Researcher: The target is a DUF4268 domain-containing protein from a Flavobacteriales bacterium. Its site is mostly helical, with hydrophobic and acidic side chains, and the design is an 81-residue minibinder.

Target sequence: MWSKEESRNRKMRFFTNFGIYMKKYIPEYGEKIRWVNYRTGVNDIKFKIECQKKISRVCIDIVHKDQSIREIFYEQFEEFKSILNQSMDEMVWIKKYRLDSGYYIARIYTELTGPSINSESDWGEIYCFIEKNLIALHEFWEVSQDIFRDLDN

Starting binder: NAIREALRKTLVGIAIAIYMLAQKMRENMTKEEFKELKAIARYFVKKAKKVEKSGDIEELKKFLEEAKELKKKFEEELAKQ

Predicted starting complex, target first:
Amino acid sequence: MWSKEESRNRKMRFFTNFGIYMKKYIPEYGEKIRWVNYRTGVNDIKFKIECQKKISRVCIDIVHKDQSIREIFYEQFEEFKSILNQSMDEMVWIKKYRLDSGYYIARIYTELTGPSINSESDWGEIYCFIEKNLIALHEFWEVSQDIFRDLDN
Amino acid sequence: NAIREALRKTLVGIAIAIYMLAQKMRENMTKEEFKELKAIARYFVKKAKKVEKSGDIEELKKFLEEAKELKKKFEEELAKQ
Repeated sequence: MWSKEESRNRKMRFFTNFGIYMKKYIPEYGEKIRWVNYRTGVNDIKFKIECQKKISRVCIDIVHKDQSIREIFYEQFEEFKSILNQSMDEMVWIKKYRLDSGYYIARIYTELTGPSINSESDWGEIYCFIEKNLIALHEFWEVSQDIFRDLDN
Repeated sequence: NAIREALRKTLVGIAIAIYMLAQKMRENMTKEEFKELKAIARYFVKKAKKVEKSGDIEELKKFLEEAKELKKKFEEELAKQ
């Protein structure tokens, strides 16, 4: 098994190389897209990448502390479920997802099982999975984000 | 609030229609055409905010009629494909 330091260094290299891999995407108006730390423009909505042994995920996280507010955002994503299902790989929809910290979020995610961040020969396959789903998510967000911003008000 | 719900449902419908059109026309749509579709969506969001603040039923009716006309045009474009 890898040490904690070795695992951290491997994750750093993985995401640094992923950032380089994604440089082929140039934003329409010169705005730089932060694919690894995606800026949704809505404080309580995060697009997250999680990569672990044999599991990689692209996640929509609704992180507001108040459960009833999280449910409002979750229901808004459900209004878009048909186009998300059409453009993303199969998604799992969880209203109440418990983080390792003990805090609850809502999470909508797709995952790739088998390829591992611990195997550098698998990184290409993981990058393709993340790329496909992040581009689809970005294209969705370009047309829908203003509706979610109104929910914040 | 019934006004807020009607506005939100309409805005979601417009966003879905734009997305479907953009996806179907993918390689045949210029960047300027997609930018114009996004500007239309933003116009309707701004108009919805005004209607919500005023609570004016006549403004709501006008908003819903404009959105209905837009959706009809998008459906016609989708049918040509």

Modeller: Every structure and outcome here is computed, with each verdict resting on a model's rating of the predicted interface and none on an experiment. Each mutant is compared with the running best, initially the starting binder.

Researcher: What does p.Met20Thr do in the binder's first helix?

Modeller: Predicted binding is about the same, so Met20 stays. Methionine only grazes target Ile83 and Gln86, and threonine still brushes Ile83, so there seems little to lose.

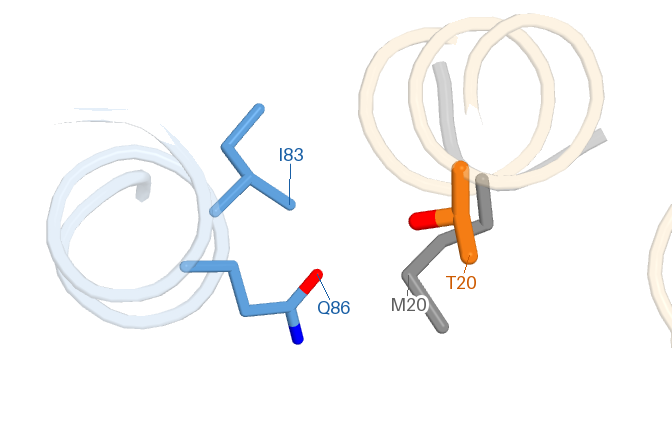
Close-up of p.Met20Thr with target Ile83 and Gln86, showing the old side chain in gray, the new one in orange and target residues in blue. Throughout, dashed lines are the polar contacts of just the one model drawn; the text follows the consensus of the predictions, so the two can differ.

Researcher: And p.Ile16Trp, a turn earlier?

Modeller: That mutant is expected to be a weaker binder. Ile16 rests against target Phe80 and Ile83, whereas tryptophan leaves the binder without a reliable placement. Its large ring probably fits this hydrophobic patch poorly.

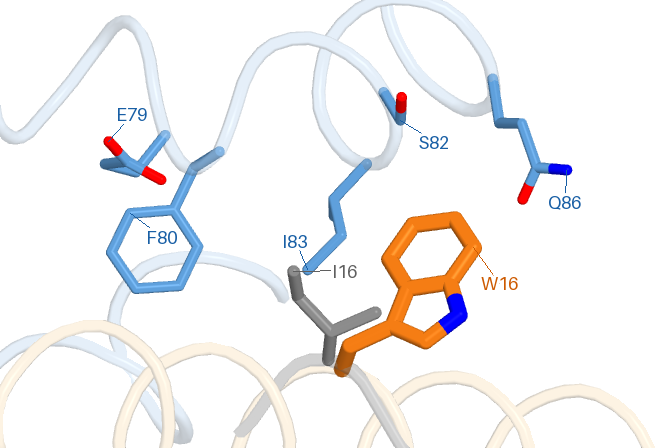
Close-up of p.Ile16Trp with target Glu79, Phe80, Ser82, Ile83 and Gln86.

Researcher: What about p.Lys38Glu in the second helix?

Modeller: A much weaker binder is expected. Lys38 forms a salt bridge with target Glu142, and with glutamate the complex becomes uncertain. Reversing the charge likely turns attraction into repulsion.

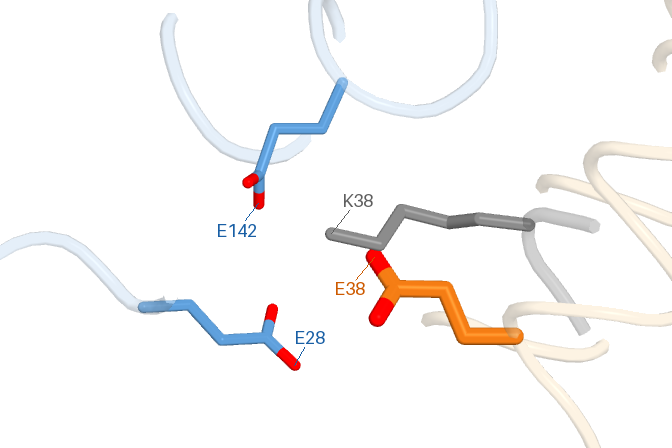
The p.Lys38Glu mutant laid onto the earlier design's pose, with target Glu28 and Glu142.

Researcher: How does p.Ala2Glu fare, at the start of the first helix?

Modeller: It is expected to be a much stronger binder and becomes the running best. Neither residue touches the target steadily, so direct contacts don't explain the gain. Elsewhere, binder Arg8 gains a salt bridge to target Glu79 and binder Arg42 settles against target Asp146, though binder Glu5 nears the like-charged Glu79 and binder Leu11 leaves target Ile147.

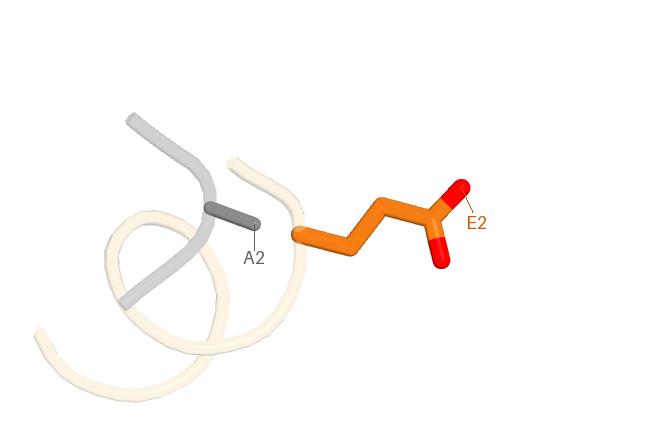
Close-up of p.Ala2Glu, with no target residue near enough to draw.

Researcher: What follows from p.Gln23Tyr, further along that helix?

Modeller: The prediction is a much weaker binder. Gln23 hydrogen-bonds to target Glu139, while the tyrosine mutant cannot be positioned with confidence. The ring may be too bulky here.

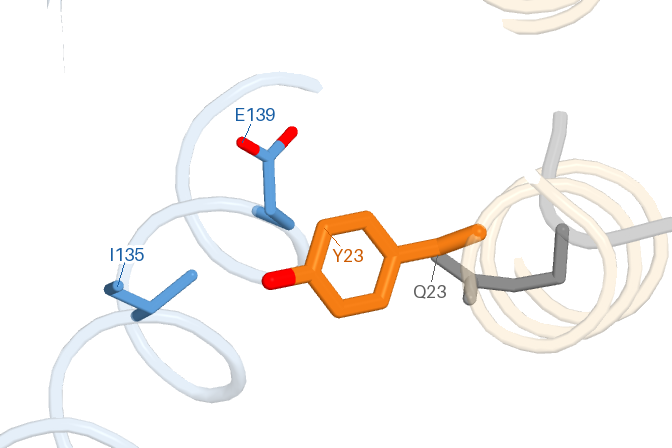
Close-up of p.Gln23Tyr with target Ile135 and Glu139.

Researcher: And p.Val12Ala, also in the first helix?

Modeller: This is expected to be a stronger binder, and the substitution is carried forward. Valine contacts target Phe80 and Ile147, while alanine contacts Glu79 and Phe80. The smaller side chain may let the helix settle differently: binder Arg8 gains a salt bridge to target Glu75 and a backbone hydrogen bond to Gln76, and binder Glu5 moves away from Glu79. Some second-helix packing is lost.

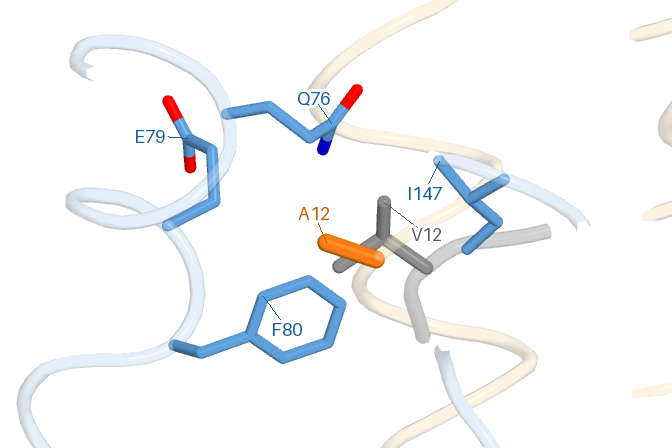
Close-up of p.Val12Ala with target Gln76, Glu79, Phe80 and Ile147.

Researcher: What does p.Val45Ile do in the second helix?

Modeller: It is expected to make a much weaker binder. Both residues lie against target Asp146, Ile147 and Asp150, but binder Arg8 loses its links to target Glu75 and Gln76, even as binder Lys9 and Lys38 gain contacts. The extra bulk may shift the binder, though the contacts leave the size of the drop unexplained.

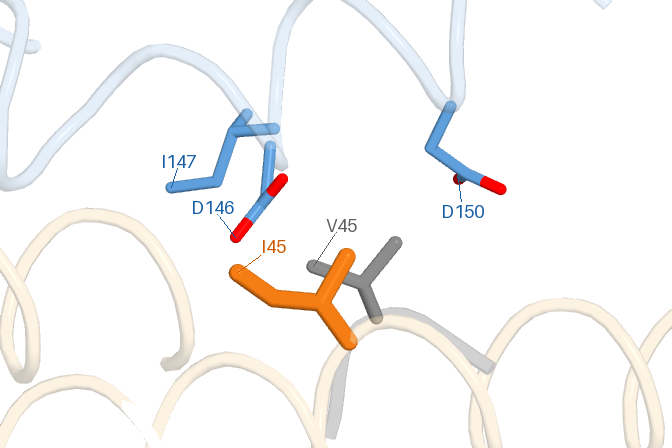
Close-up of p.Val45Ile with target Asp146, Ile147 and Asp150.

Researcher: How about p.Arg8His in the first helix?

Modeller: Expect a much weaker binder. Arg8 forms salt bridges with target Glu75 and Glu79 and a backbone hydrogen bond with Gln76. With histidine, no dependable arrangement emerges, plausibly because it is shorter and mostly uncharged.

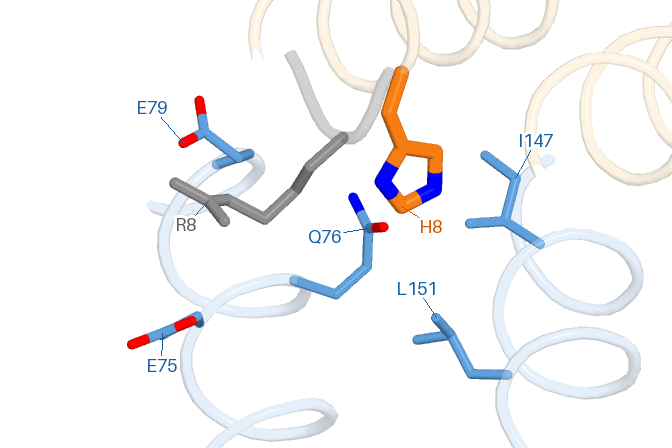
The p.Arg8His mutant laid onto the earlier design's pose, with target Glu75, Gln76, Glu79, Ile147 and Leu151.

Researcher: And p.Ala22Arg in the same helix?

Modeller: A stronger binder is expected, and it becomes the running best. Alanine has no lasting contact, whereas arginine reaches a target loop to pair with Glu28, a likely source of the gain. Binder Lys9 and Met20 also gain packing against target Glu79 and Ile83, respectively. However, binder Arg8 lets go of target Glu75 and Gln76, and binder Glu5 again nears Glu79.

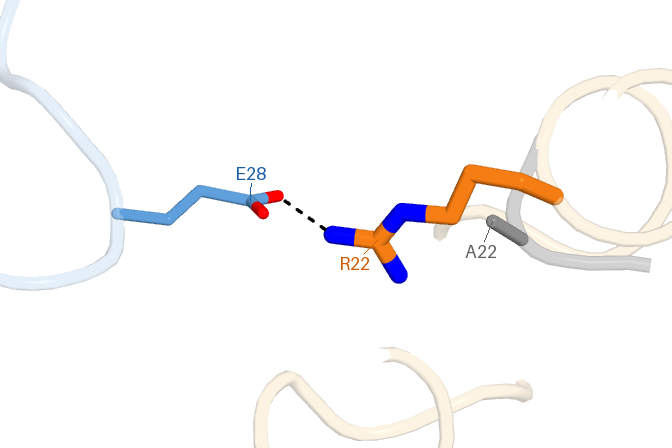
Close-up of p.Ala22Arg with target Glu28.

Researcher: What happens with p.Lys38Ala in the second helix?

Modeller: The mutant is expected to be a weaker binder. Alanine touches target Glu142 and Val143 but cannot keep lysine's salt bridge to Glu142. First-helix contacts shift too, yet the result fits a need for positive charge here.

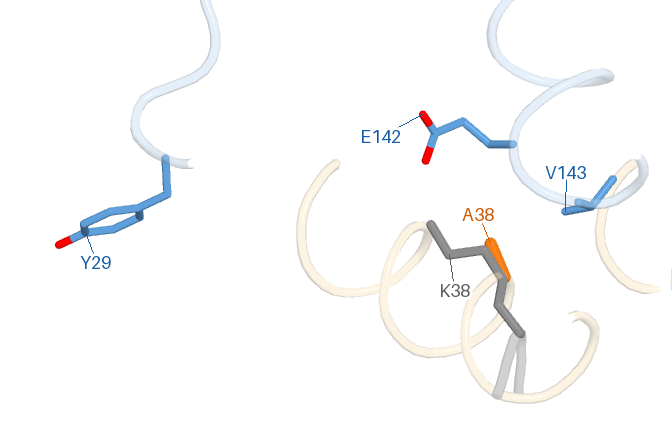
Close-up of p.Lys38Ala with target Tyr29, Glu142 and Val143.

Researcher: And p.Met20Glu in the first helix?

Modeller: Expected binding is essentially unchanged, and the running best stands. Met20 now lies against target Ile83 and Gln86, while glutamate merely skims Gln86. That packing appears to contribute little.

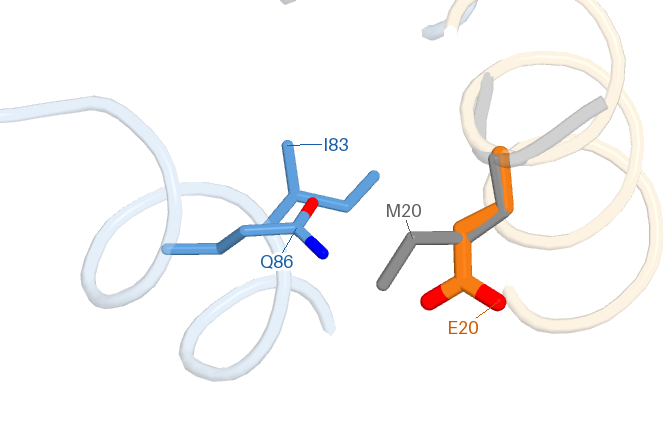
Close-up of p.Met20Glu with target Ile83 and Gln86.

Researcher: What about p.Gln23Lys, a turn further on?

Modeller: It is expected to bind about equally well and is not kept. Gln23 by now only brushes target Glu139, and lysine finds no steady partner. Given the tyrosine result, this position may accept flexible side chains more readily than a rigid ring.

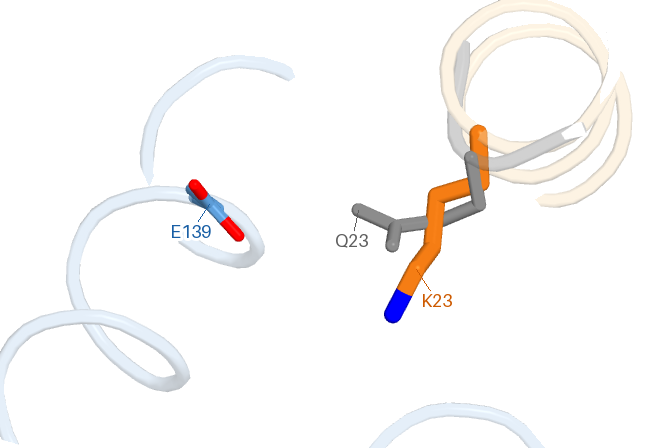
Close-up of p.Gln23Lys with target Glu139.

Researcher: How does p.Lys49Ser fare in the second helix?

Modeller: A comparable binder is predicted, so Lys49 remains. Lysine's packing against target Asp150 gives way to a hydrogen bond from serine to the same residue, apparently an even trade.

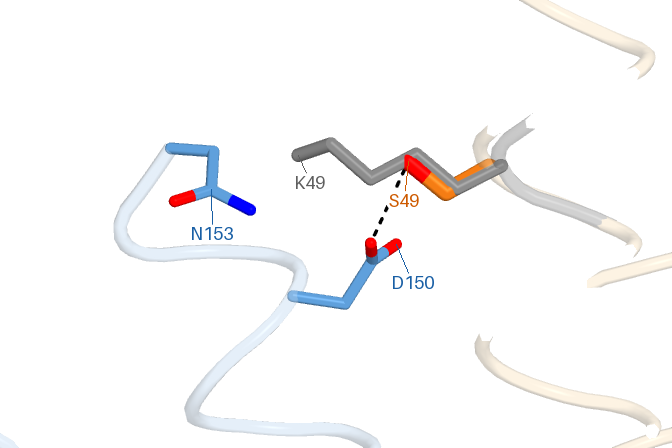
Close-up of p.Lys49Ser with target Asp150 and Asn153.

Researcher: And p.Arg42Glu, two turns earlier?

Modeller: That is expected to be a weaker binder. Arg42 forms a salt bridge with target Asp146. Glutamate keeps the packing but puts two negative charges together, which probably repel. The bridge from binder Lys38 to target Glu142 also disappears.

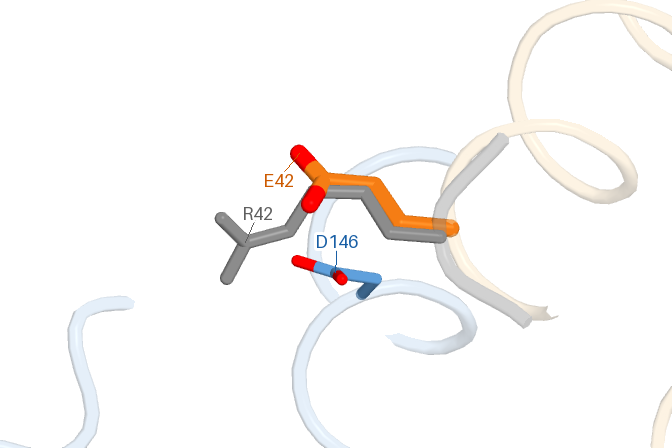
Close-up of p.Arg42Glu with target Asp146.

Researcher: What does p.Phe34Asn do, early in that helix?

Modeller: Neither a stronger nor a weaker binder is expected, so Phe34 stays. Phenylalanine contacts target Val143, while asparagine meets Tyr29. Binder Arg8 regains target Glu75 and Gln76 as binder Lys9 and Met20 lose packing, so the changes may cancel.

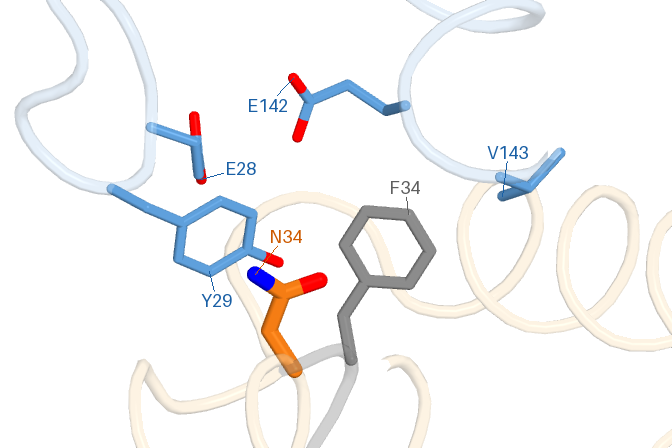
Close-up of p.Phe34Asn with target Glu28, Tyr29, Glu142 and Val143.

Researcher: And p.Arg26Lys, late in the first helix?

Modeller: Predicted binding holds level, and Arg26 is retained. Arginine pairs with target Glu139, whereas lysine makes no consistent contact, so this salt bridge seems dispensable.

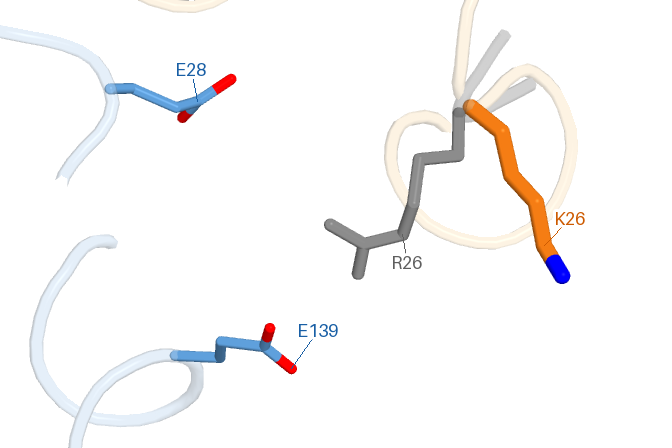
Close-up of p.Arg26Lys with target Glu28 and Glu139.

Researcher: What about p.Arg22Met, a turn earlier?

Modeller: It is expected to be a much weaker binder. Methionine trades the salt bridge to target Glu28 for packing against Val143. The binder's second helix also loses contacts, including the backbone hydrogen bond from Lys31 to target Tyr29. Length without charge appears insufficient here.

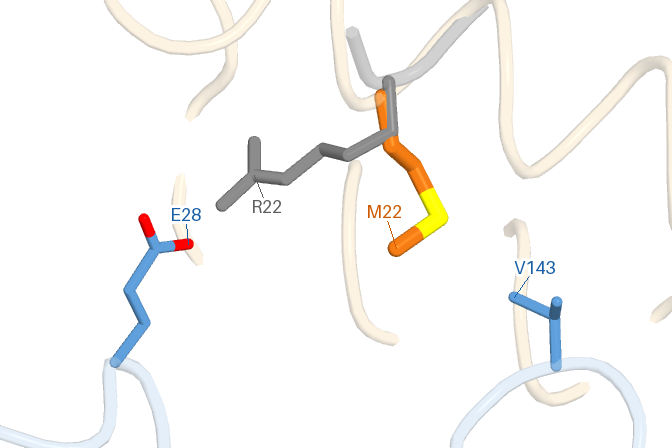
Close-up of p.Arg22Met with target Glu28 and Val143.

Researcher: How does p.Ile16Leu fare, midway along the first helix?

Modeller: A much weaker binder is predicted. Leucine keeps isoleucine's contact with target Ile83 but loses Phe80, and binder Ala15 and Met20 lose packing too. Together with the tryptophan result, this suggests that isoleucine's shape, branched near the backbone, matters beyond its hydrophobicity.

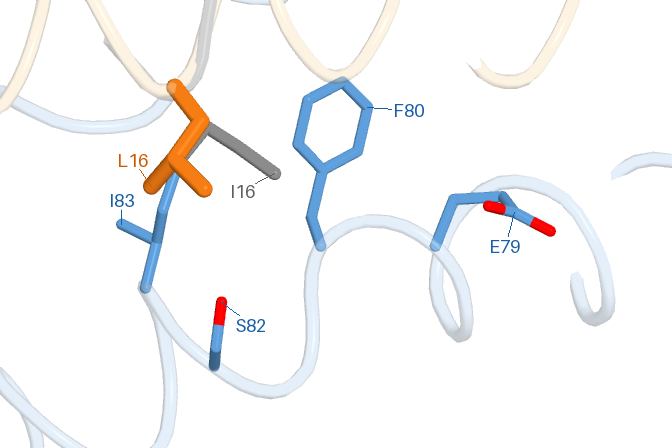
Close-up of p.Ile16Leu with target Glu79, Phe80, Ser82 and Ile83.

Researcher: And p.Lys38Phe in the second helix?

Modeller: This mutant is expected to be a much weaker binder. The ring touches target Tyr29, Glu142 and Val143, but lysine's salt bridge is gone, as is binder Lys31's hydrogen bond to Tyr29. New bridges from binder Arg22 and Arg26 do not appear to compensate. Glutamate, alanine and phenylalanine all lack the positive charge, their likeliest shared shortcoming.

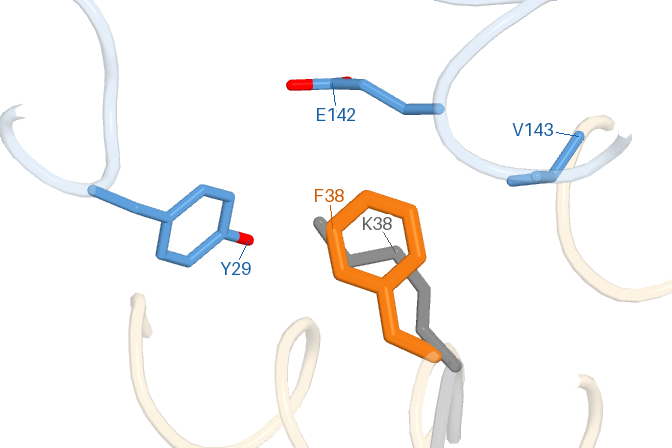
Close-up of p.Lys38Phe with target Tyr29, Glu142 and Val143.

Researcher: Which design is best overall?

Modeller: The one carrying p.Ala2Glu, p.Val12Ala and p.Ala22Arg. It is expected to be a much stronger binder than the start, and its interface is predicted with confidence.

Final binder: NEIREALRKTLAGIAIAIYMLRQKMRENMTKEEFKELKAIARYFVKKAKKVEKSGDIEELKKFLEEAKELKKKFEEELAKQ

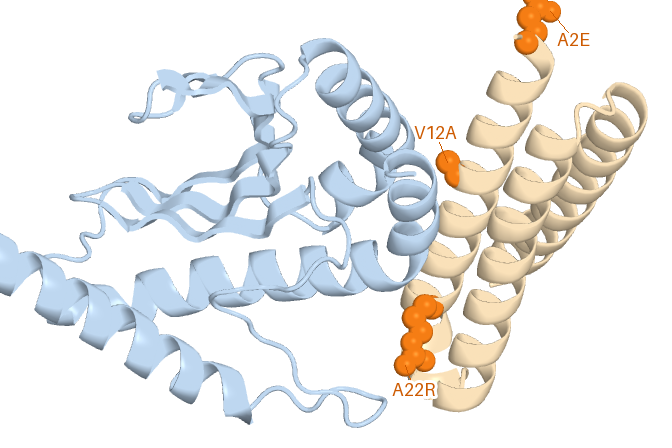
The whole final complex, with the target pale blue, the binder pale orange and side chains that differ from the start as orange spheres.

Researcher: What does this target want from a binder?

Modeller: The predictions favor a closely fitted hydrophobic center: small Ala12 against target Phe80, Ile16 across Phe80 and Ile83, and Val45 against Ile147. Binder Ala15 and Tyr19 also pack in this center, though neither is varied. Around it, they favor positive side chains, with binder Arg22, Lys38 and Arg42 pairing with target Glu28, Glu142 and Asp146, respectively. They also prefer glutamate at binder position 2, for unclear reasons, and arginine over histidine at 8, although Arg8 is not among the final contacts.

Binder positions 20, 26, 34 and 49 tolerate the substitutions tried. The predictions argue against losing the positive charge at 22 or 38, reversing it at 42, adding bulk at 12 or 45, placing tyrosine at 23, and replacing Ile16, even with leucine.